# Side-chain replacements in a minibinder against a hemerythrin domain protein

A helical phenylalanine, close in sequence to a glutamate and several alanines, marked the site studied on a hemerythrin domain-containing protein from Actinomycetes. A 71-residue helical minibinder was varied in steps, each compared with the best design so far, called the working design. All structures and binding effects were computed, not measured, and may be mistaken.

Target sequence: MTMADSRDMVGAHDMFRLHFGALPGLVRGVAPGDTERAAIVSEHAQLLTVLIDGHHGAEDDHVWPKLHARCPDQVQTLVSTMEAQHTQIHGALEELAAGAQRWAASADQAERESLAAVAERLDAALIEHFALEEARVLTLIDAYLTDEEWKASVASSAVKLTPDQSVLAVGMLIDRADESMREILREGAPPEFWEEARPAALRAYRSYAERVYR

Starting binder: SERIRRLSEKIAEKLDEFLEKAKDTGIPPSKLEFVALAVAPLKDKLEEATTEEELEAILVKLEEVKEEVSR

The predicted pose of the binder on its target:
Amino acid sequence: MTMADSRDMVGAHDMFRLHFGALPGLVRGVAPGDTERAAIVSEHAQLLTVLIDGHHGAEDDHVWPKLHARCPDQVQTLVSTMEAQHTQIHGALEELAAGAQRWAASADQAERESLAAVAERLDAALIEHFALEEARVLTLIDAYLTDEEWKASVASSAVKLTPDQSVLAVGMLIDRADESMREILREGAPPEFWEEARPAALRAYRSYAERVYR
Amino acid sequence: SERIRRLSEKIAEKLDEFLEKAKDTGIPPSKLEFVALAVAPLKDKLEEATTEEELEAILVKLEEVKEEVSR
Repeated sequence: MTMADSRDMVGAHDMFRLHFGALPGLVRGVAPGDTERAAIVSEHAQLLTVLIDGHHGAEDDHVWPKLHARCPDQVQTLVSTMEAQHTQIHGALEELAAGAQRWAASADQAERESLAAVAERLDAALIEHFALEEARVLTLIDAYLTDEEWKASVASSAVKLTPDQSVLAVGMLIDRADESMREILREGAPPEFWEEARPAALRAYRSYAERVYR
Repeated sequence: SERIRRLSEKIAEKLDEFLEKAKDTGIPPSKLEFVALAVAPLKDKLEEATTEEELEAILVKLEEVKEEVSR
């Protein structure tokens, strides 16, 4: 029996740190009345919401219940804290989505500032959550979940993505991956597959990023 | 040529149909992700293809993807 190797979570977090960290500036960089740019940034915010909801939903469904059942009592408060942070983050994501929709309609300056403030609060919450999870929870995942259970959780994070969103997500991950993360991603598919799929995913991401980040 | 354009459109339909069928049939999430990633380079090749030989190669690759999913 092989236990989980949760290092690929750090790669996902690095990708989220980059894009959520940039989001307040992307929002504020849109001139009032520029509805074309507002729509693009709003679509980007929506993609990030779908990706993080999938990531957190996988943990809510596959990880926290197993840690609650298997971990000693003294770490149960930590797991409950993770769950509470997910609830807080989900609420902020709902505010982000609603604000992005209102702002995209007219690119109004007041809506822009309100949305940027939500994006800043969300970014701060994600930074705190990822730091605590990486410091305290990855070791619990590796100790208490099997490799099969962990891979099922990771796979479930993509289940609601469209094929195009899946390709973009992989491109975003590869773009941020350090060498150890690139090695793990290569292990997840037959080698000949990666020779063709990786360039395609990177091309899709780069085209997308040119629209979003100019 | 008109023949190349029509064949390209037919292949595009086959790629989209395969993606839709994979999503609709409830295959495991890992295989659904594999399908998306395996089709992406075929779509790129389709956009660049200018000959019937190139288009036929895309169809051969699609069959290889279908066989891999079935394992």

## The middle of helix 2 and the edge of helix 1

The first step, A38H/P41I, replaced binder Ala38, which grazed target Phe193, and Pro41, which lay against target Glu196, Ala197 and Ala200. Grafting the pair onto the starting design greatly loosened its predicted grip. No reliable pose emerged, and the loss could not be assigned to either replacement.

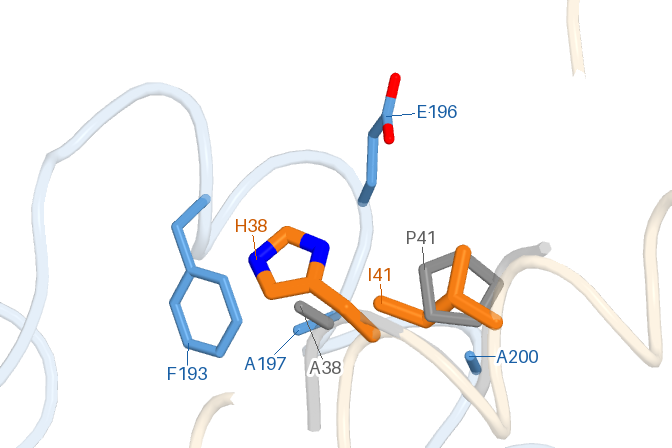
A38H/P41I overlaid on the earlier pose near target Phe193, Glu196, Ala197 and Ala200, with old side chains gray, new ones orange and target residues blue. The close-ups each come from a single predicted structure, whose polar contacts are dashed; the text follows the consensus of the predictions, so the two can differ.

A36I enlarged binder Ala36, which touched target Pro163. The predicted affinity trailed that of the working design by a wide margin. The variant could not be placed with confidence; the starting pose may have lacked room for a branched side chain here.

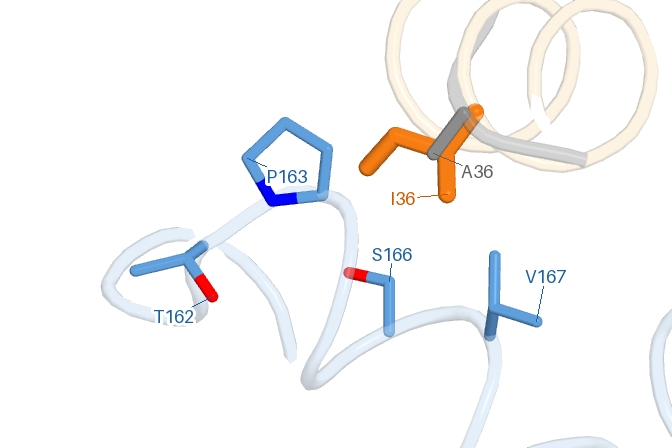
A36I overlaid on the earlier pose near target Thr162, Pro163, Ser166 and Val167.

D24E lengthened binder Asp24, a helix 1 residue without a steady target contact. With this swap, the design ended up a far weaker binder in the prediction. It had no dependable pose, and the contacts did not explain so large an effect.

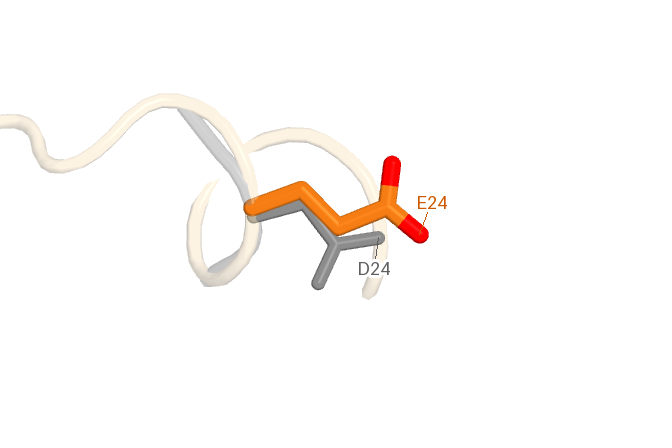
D24E overlaid on the earlier pose, with no target residue close enough to draw.

P41Y put an aromatic ring where binder Pro41 met target Glu196, Ala197 and Ala200. Binding was predicted to improve, and the variant became the working design. Tyr41 kept those partners, reached target Phe193 and hydrogen-bonded to Glu196. The pose shifted: binder Asp16 met target Pro163, Ala36 left it, and binder Lys45 lost its salt bridge to Glu196. The ring probably covered the alanine-rich surface better, and removing proline may also have steadied helix 2.

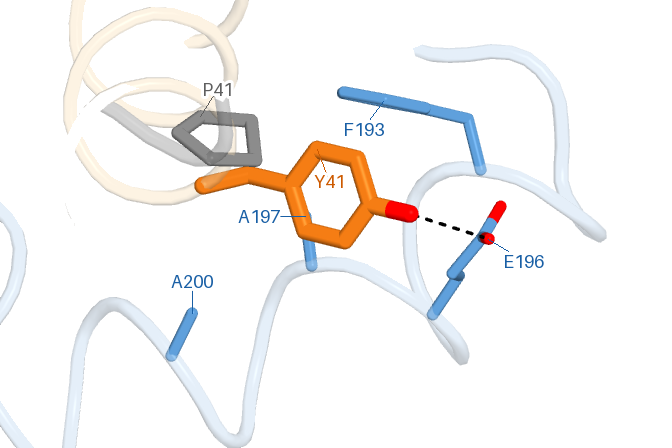
P41Y beside target Phe193, Glu196, Ala197 and Ala200.

A36I was then repeated, with binder Ala36 now resting on target Val170. Modelled binding came out far stronger than for the working design, and the replacement was kept. Ile36 packed against target Ser166 and Val170, while binder Leu37 regained Val170 and binder Lys23 hydrogen-bonded to the backbone of target Ala158. The reversal from the earlier A36I step suggested that P41Y had moved position 36 opposite a hydrophobic space that isoleucine could fill.

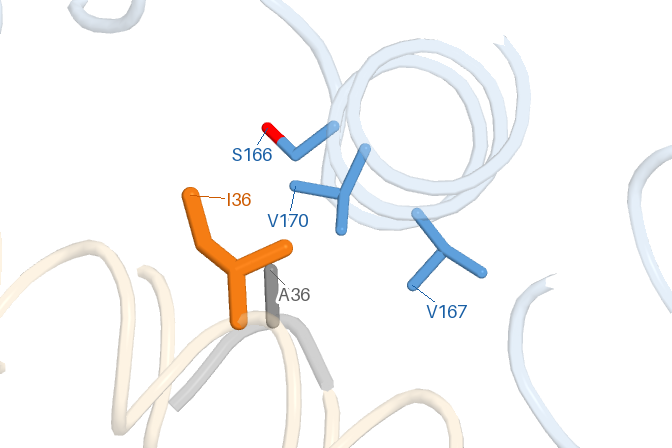
A36I beside target Ser166, Val167 and Val170.

## The Phe193 patch and the Asp164 edge of the target

Y41T shortened binder Tyr41, which spanned target Phe193, Glu196, Ala197 and Ala200. For this variant, computed affinity declined sharply. Thr41 held Phe193 and Glu196 but lost the alanines, and the return of binder Lys45's salt bridge to Glu196 did not compensate. Threonine was probably too short to cover the patch.

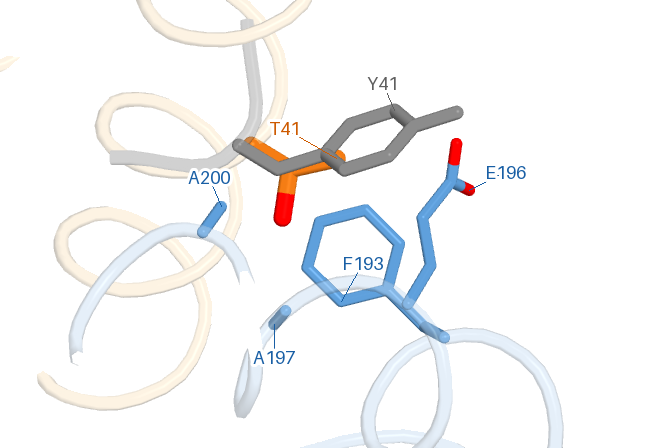
Y41T beside target Phe193, Glu196, Ala197 and Ala200.

F34G removed the side chain of binder Phe34, which lay against target Ala189, Pro190 and Phe193. Introducing it loosened the working design's predicted grip. Gly34 only brushed target Gly188 and Ala189, and binder Tyr41 lost target Ala200. Less buried hydrophobic surface was a likely cause, along with glycine's poor support for a helix.

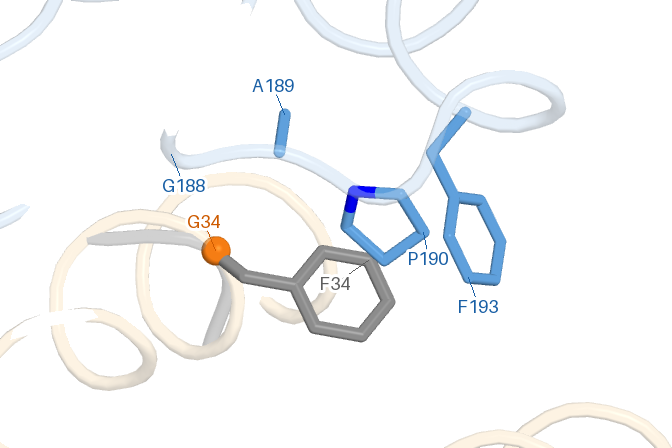
F34G beside target Gly188, Ala189, Pro190 and Phe193.

F34N/Y41K replaced both binder rings that touched target Phe193, Phe34 and Tyr41. The expected affinity fell far behind that of the working design. No trustworthy pose was obtained. Polar side chains presumably suited this largely nonpolar patch poorly, although their separate effects were not resolved.

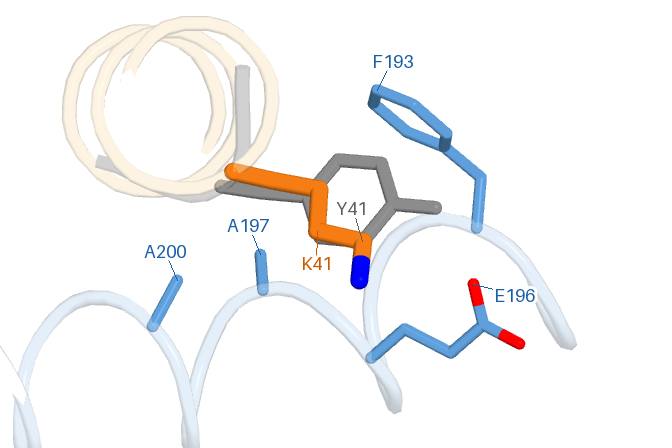
Y41K beside target Phe193, Glu196, Ala197 and Ala200.

K43L replaced binder Lys43, which formed a salt bridge with target Asp164. The swap left a much weaker predicted binder, with no settled pose. Leucine could not pair with the carboxylate, so the result suggested that this charge pair helped to position helix 2.

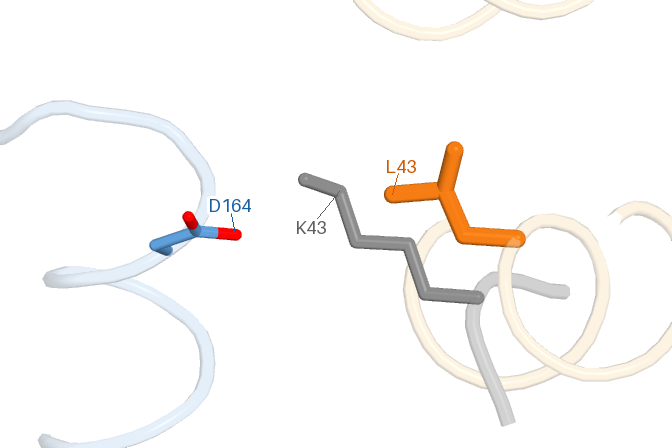
K43L beside target Asp164.

## The target surface from Ile184 to Ala200

E33N/E48A replaced binder Glu33, which rested on target Leu185, and Glu48, which had no lasting target contact. With this pair, predicted binding came out stronger, and both replacements entered the working design. Asn33 hydrogen-bonded to the backbone of target Ile184, while Ala48 made no steady contact. An amide can donate a hydrogen bond that a carboxylate cannot, which may have helped, as may the reduced negative charge. Neither replacement was tested alone.

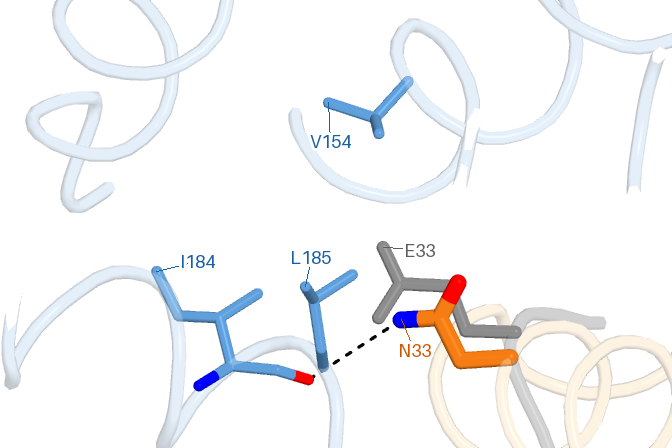
E33N beside target Val154, Ile184 and Leu185.

A38M extended binder Ala38, by now packed against target Phe193. The prediction was of essentially unchanged binding, so alanine stayed. Met38 touched Phe193 and binder Lys61 gained a salt bridge to target Glu196, but binder Tyr41 lost Phe193. The gains and the loss may have cancelled.

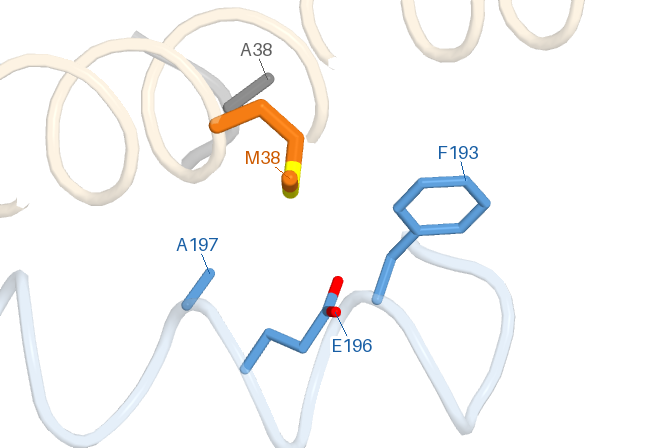
A38M beside target Phe193, Glu196 and Ala197.

Y41R placed a positive charge where binder Tyr41 covered target Phe193, Glu196, Ala197 and Ala200. The variant's modelled affinity declined steeply. Arg41 formed a salt bridge with Glu196 and kept Ala197, but lost Phe193 and Ala200. Charge pairing apparently could not substitute for a broad ring at this position.

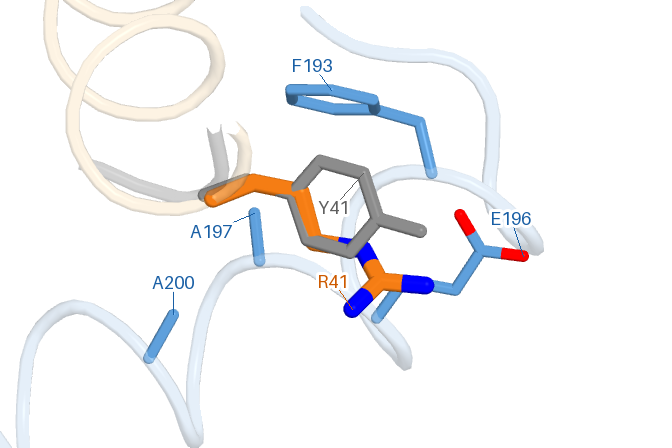
Y41R beside target Phe193, Glu196, Ala197 and Ala200.

A38L put a branched side chain at binder Ala38, against target Phe193. Adding it to the working design loosened the computed grip. Leu38 kept that contact, but binder Tyr41 lost target Ala200 and binder Glu68 lost target Pro190. Leucine may have crowded its neighbours in a space to which the more flexible methionine could adapt.

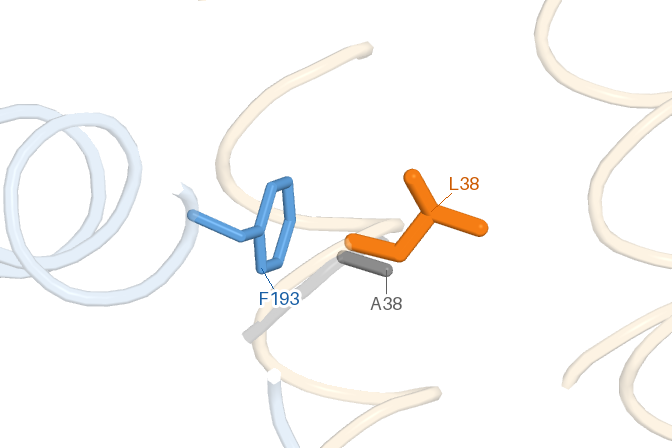
A38L beside target Phe193.

## Helix 1 and target Pro163

D16T/E20R replaced binder Asp16 and Glu20, which both touched target Pro163; Asp16 also sat near the like charge of target Asp164. The predicted affinity trailed that of the working design. Thr16 kept Pro163 without the repulsion, whereas Arg20 had no stable contact. Lost packing at position 20 may have contributed, but the step did not isolate it.

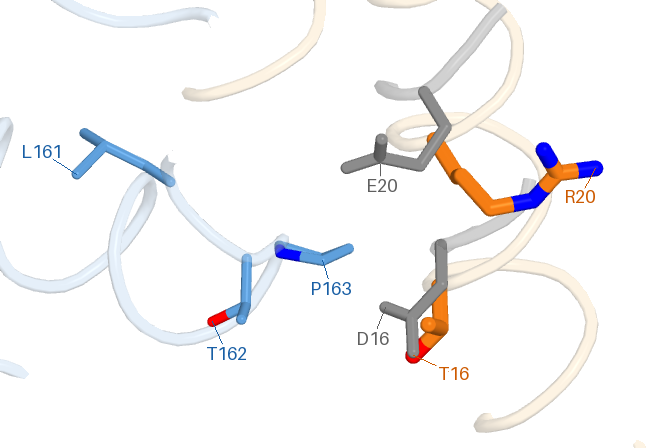
D16T/E20R beside target Leu161, Thr162 and Pro163.

D16M/K61L replaced binder Asp16 again, together with Lys61 on helix 3, which grazed target Phe193. With these swaps, the design ended up a weaker binder in the model. Met16 stayed on target Pro163, and Leu61 made no steady contact. The contacts offered no clear explanation, though neither step that removed the charge at position 16 had brought a net benefit.

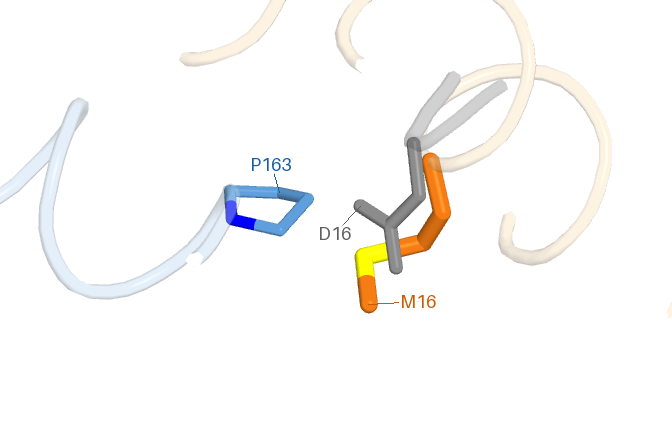
D16M beside target Pro163.

## Along the binding face of helix 2

A40F enlarged binder Ala40, which sat against target Val167 and Ala201. Binding was predicted to weaken greatly relative to the working design. The variant had no reliable pose, probably because a phenyl ring could not fit where the helices approached so closely.

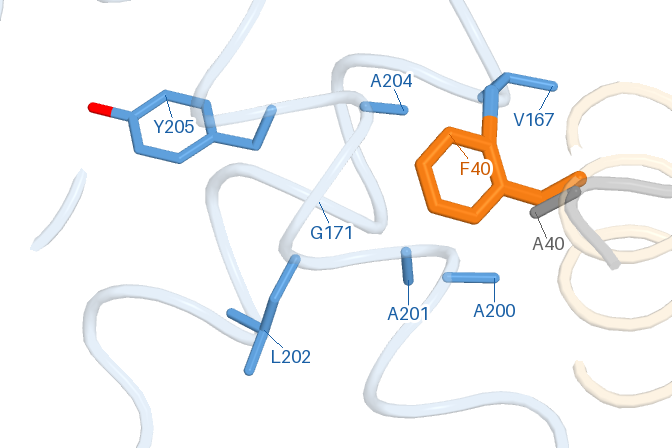
A40F among target Val167, Gly171, Ala200, Ala201, Ala204 and Tyr205.

S30Y replaced binder Ser30, which touched target Glu187. Computed binding came out about equal to that of the working design, and serine was retained. Tyr30 met target Lys151 and Gly188 instead, while binder Pro29 traded target Ala155 for Ala152. This end of the helix seemed to have room for a ring but little use for one.

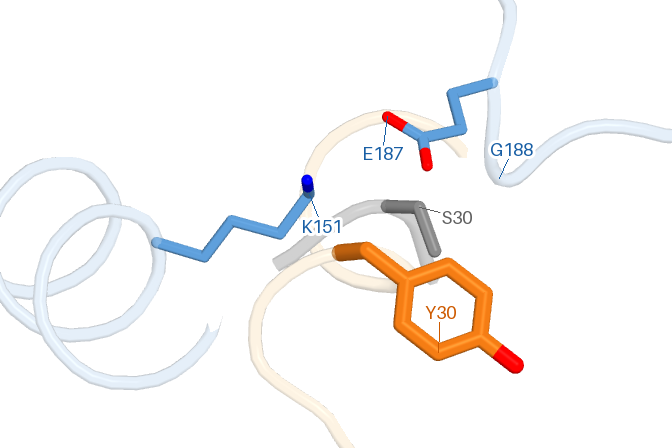
S30Y beside target Lys151, Glu187 and Gly188.

Y41H put a smaller ring in place of binder Tyr41, which lay across target Phe193, Glu196, Ala197 and Ala200. For this variant, predicted affinity declined. His41 held Glu196 and Ala197 but reached neither Phe193 nor Ala200. The loss was milder than with threonine or arginine, suggesting that a flat ring retained part of tyrosine's fit.

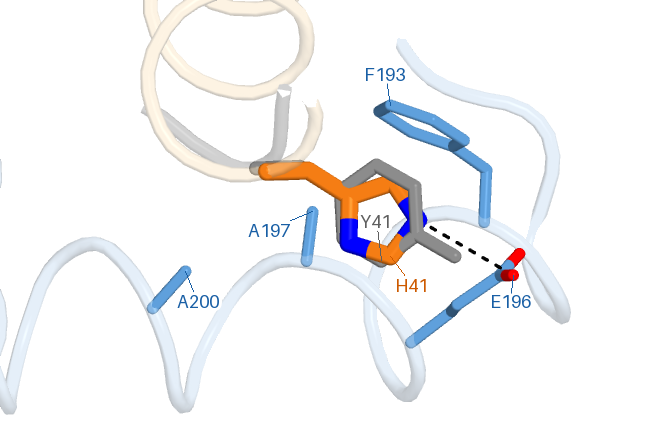
Y41H beside target Phe193, Glu196, Ala197 and Ala200.

## The whole interface

The best design carried E33N/A36I/P41Y/E48A and was predicted to bind far more strongly than the starting binder.

Final binder: SERIRRLSEKIAEKLDEFLEKAKDTGIPPSKLNFVILAVAYLKDKLEAATTEEELEAILVKLEEVKEEVSR

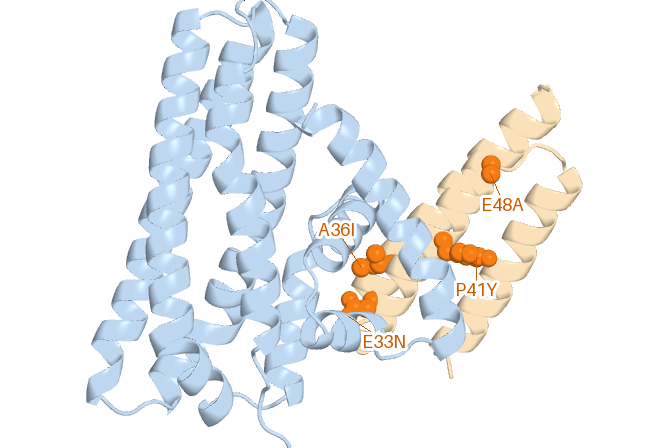
The final complex, with the target pale blue, the binder pale orange and the side chains that differ from the start as orange spheres.

The predictions favored an interface carried by binder helix 2, with aromatic rings around target Phe193: tyrosine at position 41 reaching along to Ala200, and phenylalanine at 34 covering Ala189 and Pro190. They favored isoleucine at 36 against target Ser166 and Val170, but only once Tyr41 was present. Small side chains suited the close approaches, with alanine preferred to phenylalanine at 40 and to leucine at 38, where methionine was merely tolerated. Binder Leu37, never varied, packed against target Val170, Trp194 and Ala197.

Around this core, the predictions favored lysine at binder position 43 opposite target Asp164, and Asn33, bonded to the target backbone, in combination with Ala48. The salt bridge from binder Asp44 to target Arg203 and the hydrogen bonds from binder Lys23 to the target backbone were present but untested. The predictions argued against proline, threonine, arginine or histidine at 41, glycine at 34, leucine at 43 and the variants tried on helix 1, including the seemingly conservative D24E.